Mutating an antibody Fv against the OCT domain of Obg

The target is the OCT domain of the GTPase Obg from Deinococcus geothermalis.

Target sequence: PEEVREEPLTLTFREDAPEKPGEAPERVWEVHGGGFEARIVRFARHLEDAAEYLSNLFKRQGLYNALKRAGAREGDTVEIGSFRFEYYA

Starting Fv, with its heavy (H:) and light (L:) chains each numbered sequentially: VH: QVQLVQSGAEVKKPGASVKVSCKASGYTFFNLRFHWVRQAPGQGLEWMGYIRLRSGRTKYNEKFKGKATMTSDTSASTAYMELSSLRSDDTAVYYCARESYFRFILSYWGQGTTVTVSS VL: DIVMTQSPSTLSASVGDRVTITCKASQSVKSRVAWYQQKPGKAPKLLISDASTLRSGVPSRFSGSGSGTEFTLTISSLQPDDFATYFCQQDGRRTQTFGQGTKLEIK

In silico complex, binder last:
Amino acid sequence: PEEVREEPLTLTFREDAPEKPGEAPERVWEVHGGGFEARIVRFARHLEDAAEYLSNLFKRQGLYNALKRAGAREGDTVEIGSFRFEYYA
Amino acid sequence: QVQLVQSGAEVKKPGASVKVSCKASGYTFFNLRFHWVRQAPGQGLEWMGYIRLRSGRTKYNEKFKGKATMTSDTSASTAYMELSSLRSDDTAVYYCARESYFRFILSYWGQGTTVTVSS
Amino acid sequence: DIVMTQSPSTLSASVGDRVTITCKASQSVKSRVAWYQQKPGKAPKLLISDASTLRSGVPSRFSGSGSGTEFTLTISSLQPDDFATYFCQQDGRRTQTFGQGTKLEIK
């Protein structure tokens, strides 16, 4: 009986095909749960102004560490719902 | 507020090169994509490619491979684009644009740099 | 590459009119379409992202709709300040492609 609780963070990895043969595949991490999408959606109308705040908050809440432990490399894409950014520590 | 300030207009002769700069203020995240978009007189917008400012990684529209070379200077928060072997049909306004956080959309645009190639 | 095709190329309308500009993608882009306004001599200005999300500060008379391959930009009551050229764009990770533009002229 969990009424209001944070869904567990789940990271899913995939590789998208490169645009051309011979290019490296695009590495993508899907972020589900952990409250991260809800935070971005809350600020969606003002995302440009909130982006630094959200990035620092995600760092404090362990998203970047979780990605690192899962094997994320600098340059990988992080997807949170319809939102996308590049992983760097 | 993020602002992108580009270098001034250039007049060049065919065969010359030009290097356009795009300096970002308000920079807070290291490796956002900076795009280059050209607009020939009376024409629409044409995507040329992007550079990730911090890593220097690039993606070019195939049409501009060999014509355009994009570089960056992270310490100066500046992206560069060099156009080589200029021809008259390279005459255009060249814009830089930066993606917003968390979306691959062009939220911030420089004022444009007019490059005129004439004999 | 994904081709974005706008219609019409030129649209003439009066202040107060409702105008609609369309953009078709050559293959599905889901909702990943942005709309830009460009006035003569100025850089493009982002109006709408994700097909229908207005950027902060954009007047509410602008709206966007569509998904998949067909998208529209609507101005519900045209104002003199809306005289400009409008571009759609698919905002894919790998490449980006603009429509050819729609010049909106006020009668």

Every structure here is predicted, and every effect comes from a computed assessment of the interface rather than a measurement.

The first candidate carries L:Arg93Lys in CDR-L3, and predicted binding is reduced. Arginine forms a salt bridge with target Glu26 and hydrogen bonds to Thr77 and the Gly75 backbone. Lysine, in a shifted pose, only grazes target Glu19, which suggests that positive charge alone cannot replace those bonds. The starting design remains the reference, the best design so far, which changes only when a candidate improves on it.

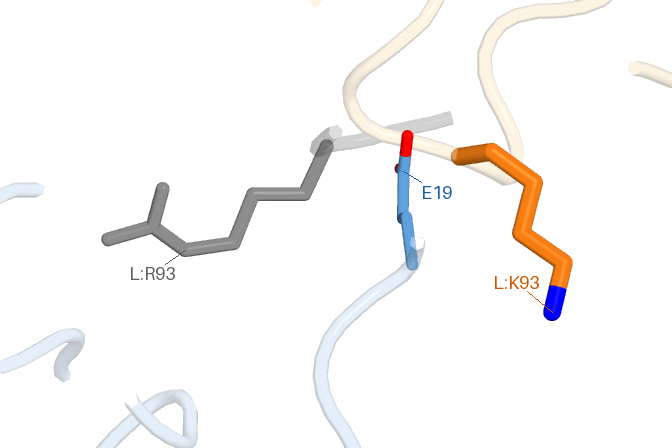
L:Arg93Lys near target Glu19, with the old binder overlaid on the new pose, the old side chain gray, the new one orange and the target blue. In every panel, a dashed line is a polar contact in that particular model; some don't hold up in repeat predictions, and the text doesn't count them.

Next door, L:Arg94Pro is predicted to be neutral. Arginine pairs with target Asp16 and Glu26, whereas proline rests against Glu19. The pose shifts and L:Asp1 gains a salt bridge to target Lys20, so new contacts may offset the lost ones.

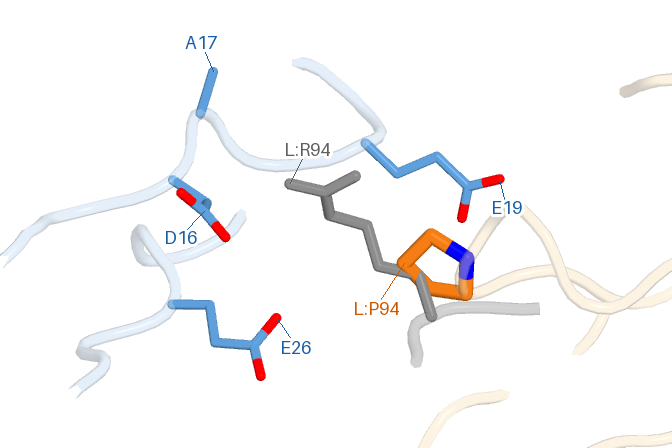
L:Arg94Pro with target Asp16, Ala17, Glu19 and Glu26.

In CDR-H1, H:Asn31Arg leaves predicted binding unchanged. Both side chains lie against target Tyr88, but arginine lacks the asparagine's hydrogen bond to Glu86. As the pose adjusts, H:Arg33 pairs with that glutamate, perhaps compensating.

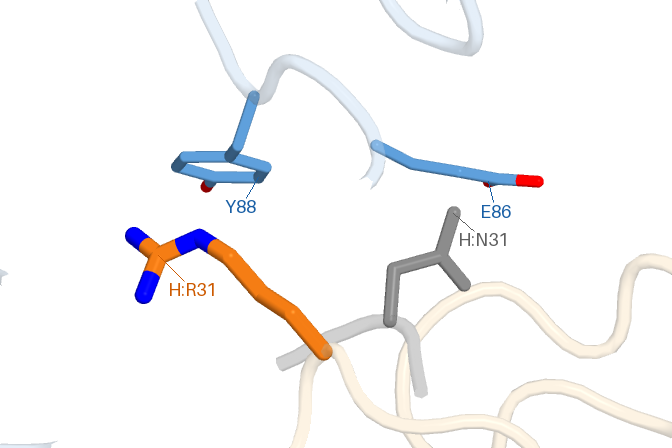
H:Asn31Arg beside target Glu86 and Tyr88.

The CDR-H3 mutation H:Phe102Leu is predicted to be neutral. Phenylalanine sits among target Leu47, Ala51, Leu54, Phe83 and Phe85 and makes a main-chain hydrogen bond with Arg84. The smaller leucine keeps only Leu47 and Phe83, while H:Phe30 picks up target Leu54, possibly softening the loss. The reference keeps phenylalanine.

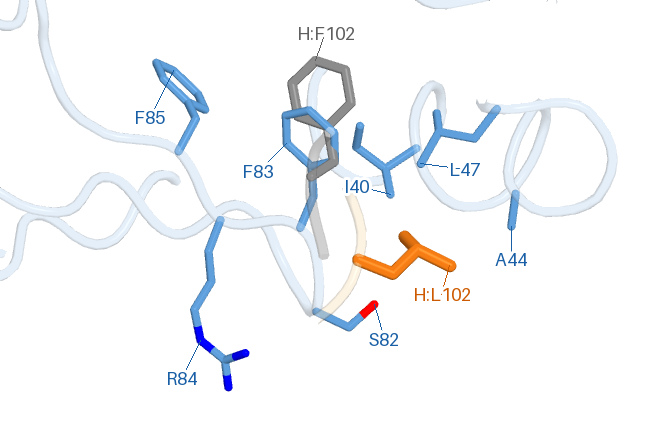
H:Phe102Leu among target Ile40, Leu47, Phe83, Arg84 and Phe85.

With L:Arg93Tyr, predicted binding is unchanged. The pose moves, and tyrosine trades the arginine's bonds to target Glu26, Gly75 and Thr77 for glancing contact with Arg14, Asp16 and Glu79. Those bonds therefore seem dispensable, and the contacts do not explain why tyrosine fares better than lysine.

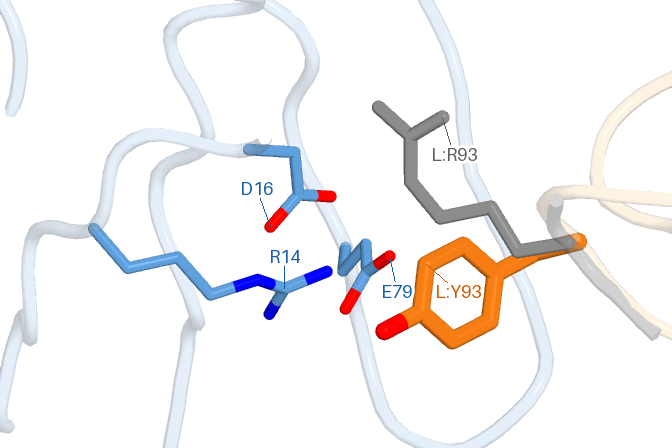
L:Arg93Tyr near target Arg14, Asp16 and Glu79, with the old binder overlaid on the new pose.

L:Arg94Ala is predicted to be strongly deleterious. It removes the side chain that pairs with target Asp16 and Glu26, and the complex cannot be modelled reliably enough to read new contacts. Since proline is tolerated, lost charge is unlikely to be the whole cause. Proline may support a loop shape that alanine does not.

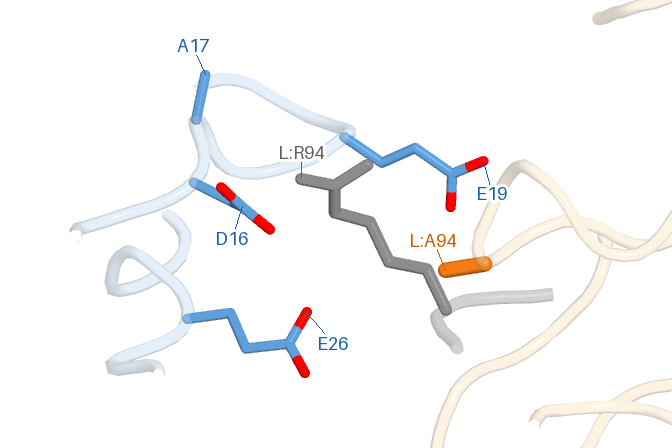
L:Arg94Ala with target Asp16, Ala17, Glu19 and Glu26.

Back in CDR-H3, H:Phe104Tyr reduces predicted binding. Tyrosine keeps the phenylalanine's packing against target Arg84 and adds a hydrogen bond to it. However, the pose shifts, and both H:Phe29 and H:Tyr101 lose target Ala51. An extra hydrogen bond may not repay the rearrangement needed to accommodate a hydroxyl.

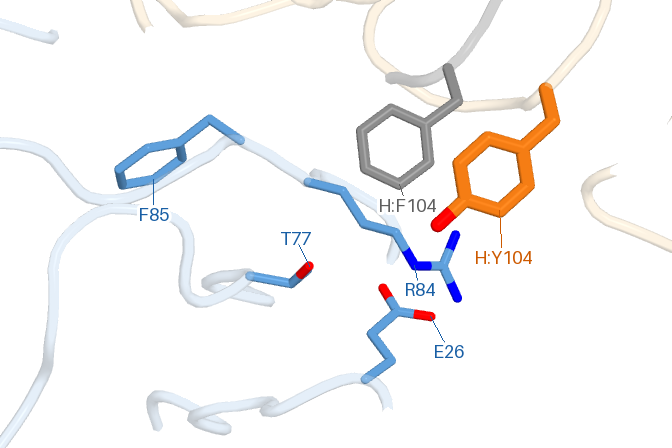
H:Phe104Tyr with target Glu26, Thr77, Arg84 and Phe85.

At the same position, H:Phe104Trp probably reduces predicted binding. The larger ring reaches target Thr77 and Phe85 as well as Arg84, but H:Phe29 loses its contacts with target Ala51 and Glu52. Together with the tyrosine result, this hints that added bulk here disturbs packing on the target helix.

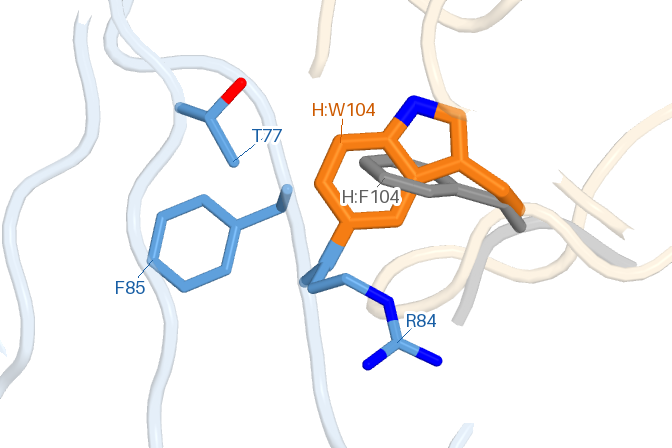
H:Phe104Trp against target Thr77, Arg84 and Phe85.

H:Tyr101Phe, also in CDR-H3, is predicted to be beneficial. Without its hydroxyl, the ring keeps target Ala51 and also reaches Phe85, while H:Arg33 gains a salt bridge to target Glu86. A wholly nonpolar ring plausibly suits these hydrophobic neighbors better. This candidate becomes the reference.

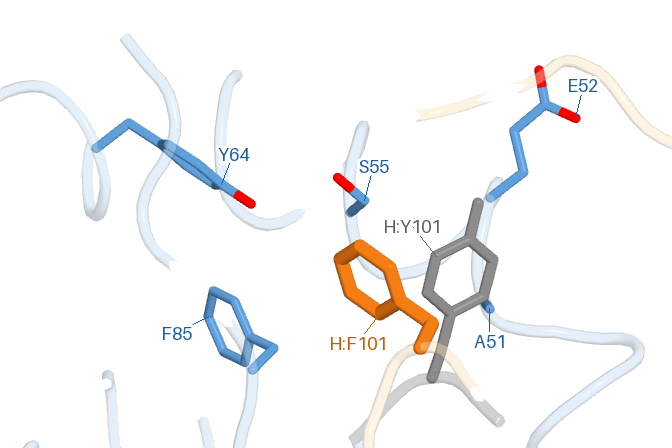
H:Tyr101Phe with target Ala51, Glu52, Ser55, Tyr64 and Phe85.

Predicted binding is unchanged by L:Ser31Thr in CDR-L1. Neither serine nor threonine makes a lasting contact with the target, so the added methyl group seems to have little to act on. Serine stays.

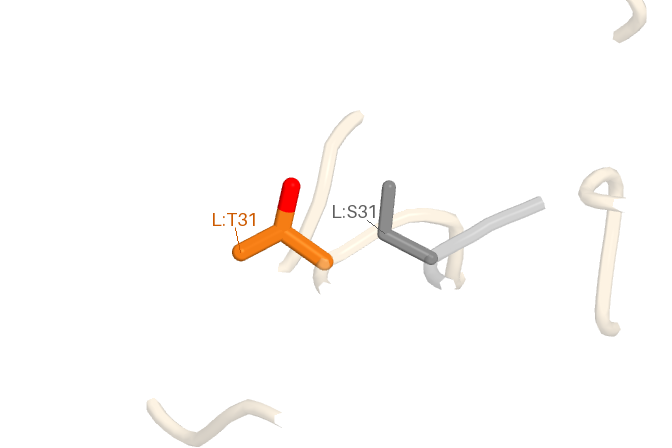
L:Ser31Thr, with no target residue close enough to draw.

At the end of CDR-H3, H:Tyr108Lys is predicted to be neutral. Tyrosine lies against target Glu48 and hydrogen bonds to it, while lysine keeps only the packing. No salt bridge appears between them, a reminder that opposite charges placed close together need not pair.

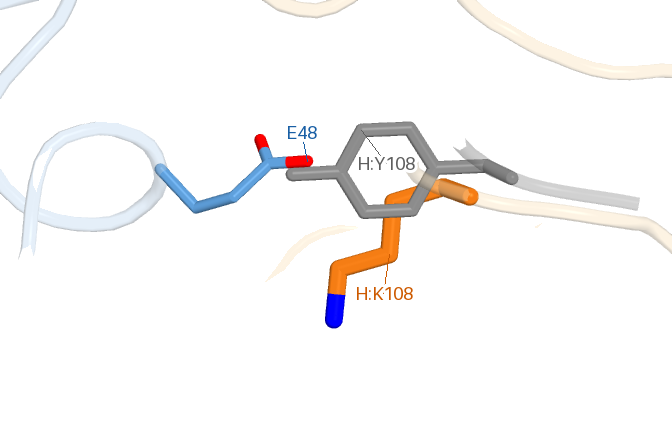
H:Tyr108Lys beside target Glu48.

H:Phe102Leu returns, now alongside H:Phe101, and predicted binding is improved. Leucine retains the contacts that phenylalanine makes in this reference with target Ile40, Leu47, Phe58, Phe83 and Phe85, plus the main-chain bond to Arg84. It gives up target Leu54, which H:Phe101 takes over. The two side chains may share the hydrophobic patch better, which would explain why a previously neutral mutation now helps. The new reference carries both mutations.

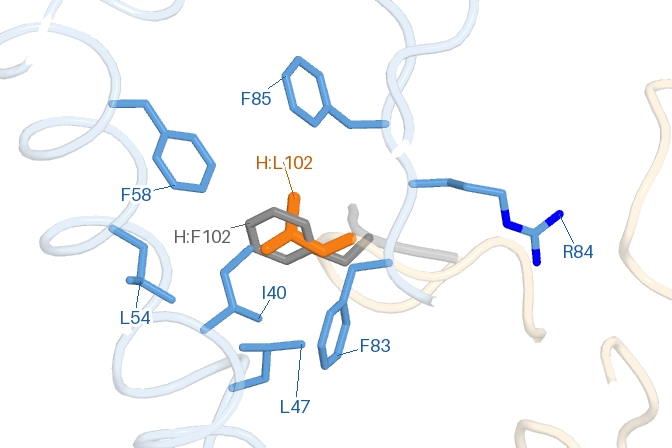
H:Phe102Leu among target Ile40, Leu47, Leu54, Phe58, Phe83 and Phe85.

In CDR-L3, L:Gly92Trp leaves predicted binding about the same. Glycine only brushes target Arg84, and tryptophan adds just a faint contact with Asp16. The large ring apparently finds no pocket to fill, and it is not carried forward.

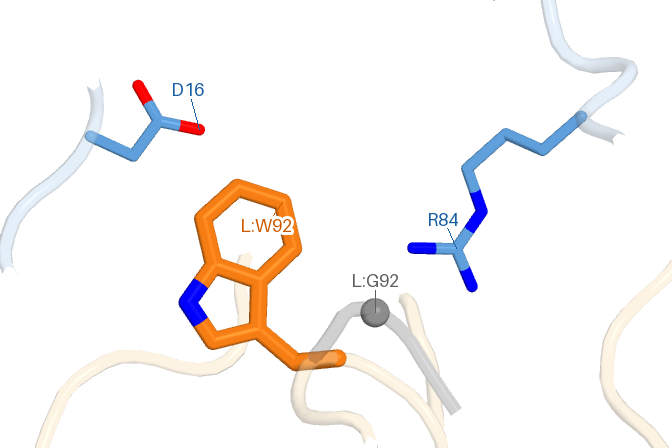
L:Gly92Trp near target Asp16 and Arg84.

H:Phe101Gln is predicted to be deleterious. Glutamine keeps the backbone hydrogen bond to target Glu48 and lies against Leu47, Glu48 and Ala51, but it loses Leu54, and H:Leu102 loses target Phe58. Like the comparison with tyrosine, this suggests a preference for a nonpolar side chain. Phenylalanine stays.

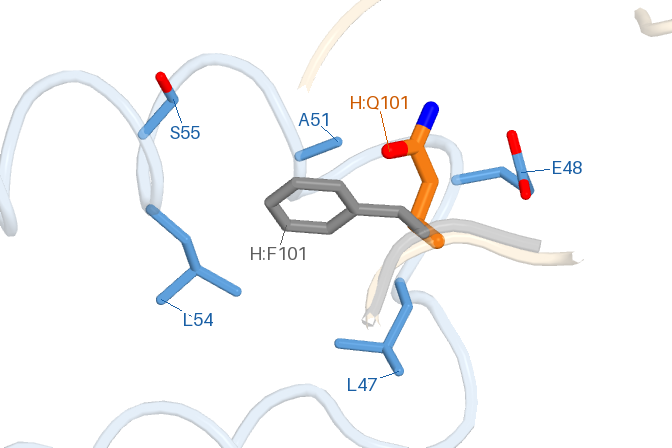
H:Phe101Gln with target Leu47, Glu48, Ala51, Leu54 and Ser55.

With L:Arg93Asn, predicted binding is improved. In the current reference, arginine contacts target Ala17, Glu19 and Glu26. Asparagine instead hydrogen bonds to target Thr77 and the Gly75 backbone, as arginine does in the starting design, and rests against Glu86. The main-chain bond between H:Arg103 and target Arg84 also returns. A short amide may fit this polar site, which neither lysine nor tyrosine engages in the earlier candidates. The mutation joins the reference.

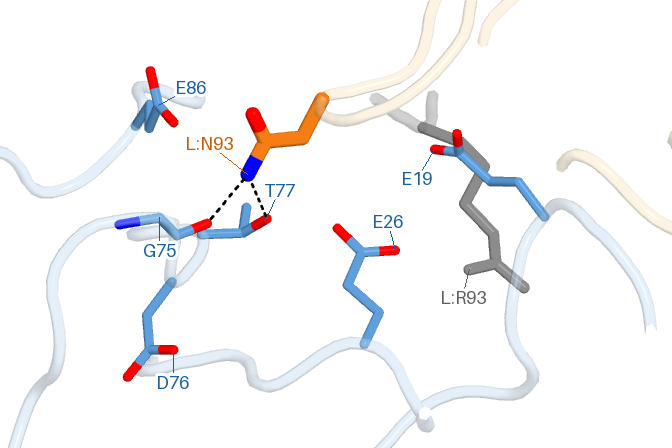
L:Arg93Asn with target Glu19, Glu26, Gly75, Thr77 and Glu86, the old binder overlaid on the new pose.

H:Leu102Trp is predicted to be neutral. Tryptophan keeps target Ile40 and Phe85, adds Leu47, Ala51, Leu54 and Phe58, and hydrogen bonds to the Leu47 backbone. In exchange, the pose shifts and the residue loses target Phe83 and its main-chain bond to Arg84. Gains on the helix appear to cancel losses on the strand, and leucine stays.

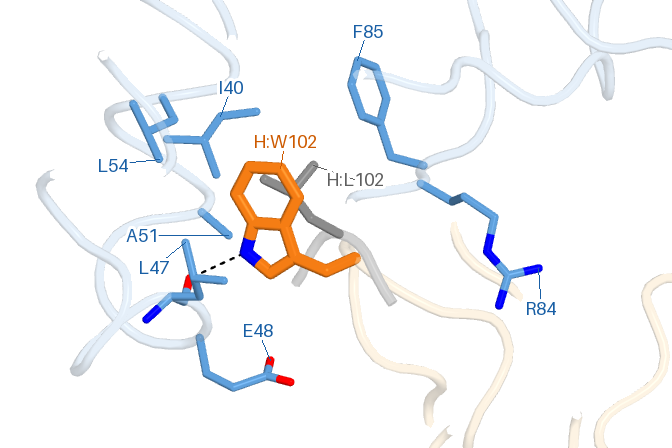
H:Leu102Trp among target Ile40, Leu47, Ala51, Leu54, Arg84 and Phe85.

The best design combines H:Tyr101Phe, H:Phe102Leu and L:Arg93Asn. Its predicted binding is greatly improved over the start, although the interface is modelled with only moderate confidence.

Final Fv: VH: QVQLVQSGAEVKKPGASVKVSCKASGYTFFNLRFHWVRQAPGQGLEWMGYIRLRSGRTKYNEKFKGKATMTSDTSASTAYMELSSLRSDDTAVYYCARESFLRFILSYWGQGTTVTVSS VL: DIVMTQSPSTLSASVGDRVTITCKASQSVKSRVAWYQQKPGKAPKLLISDASTLRSGVPSRFSGSGSGTEFTLTISSLQPDDFATYFCQQDGNRTQTFGQGTKLEIK

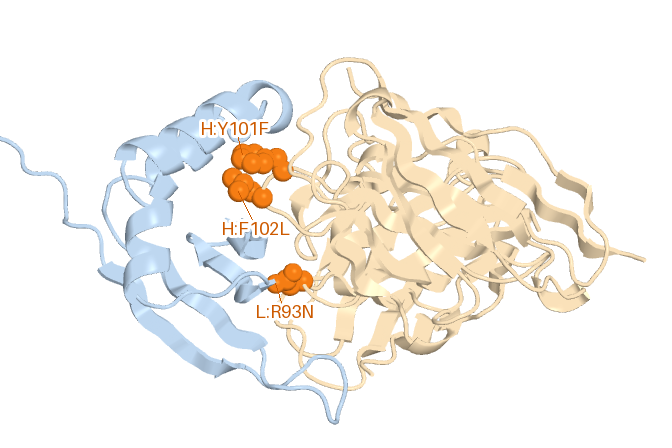
The whole final complex, with the target pale blue, the binder pale orange and the mutated side chains as orange spheres.

Against this target, the predictions favor a hydrophobic CDR-H3 that spans the helix around target Ala51 and the strand from Phe83 to Phe85. H:101 does best with phenylalanine, ahead of the more polar tyrosine and glutamine. Beside it, leucine suffices at H:102, and tryptophan brings no net gain. The backbones of H:102 and H:103 pair with target Arg84, while H:104 favors plain phenylalanine over tyrosine and probably over tryptophan.

Around this core, the modelled interface is largely polar. H:Arg33, H:Arg52 and H:Arg57 converge on target Glu86, and L:Asp91 pairs with target Arg84, though no mutation tests these residues. The predictions favor asparagine at L:93, bonded to target Gly75 and Thr77, and accept arginine or proline at L:94. They argue against lysine at L:93 and especially alanine at L:94. Overall, they favor side chains that fit with their neighbors over those that simply add size or charge.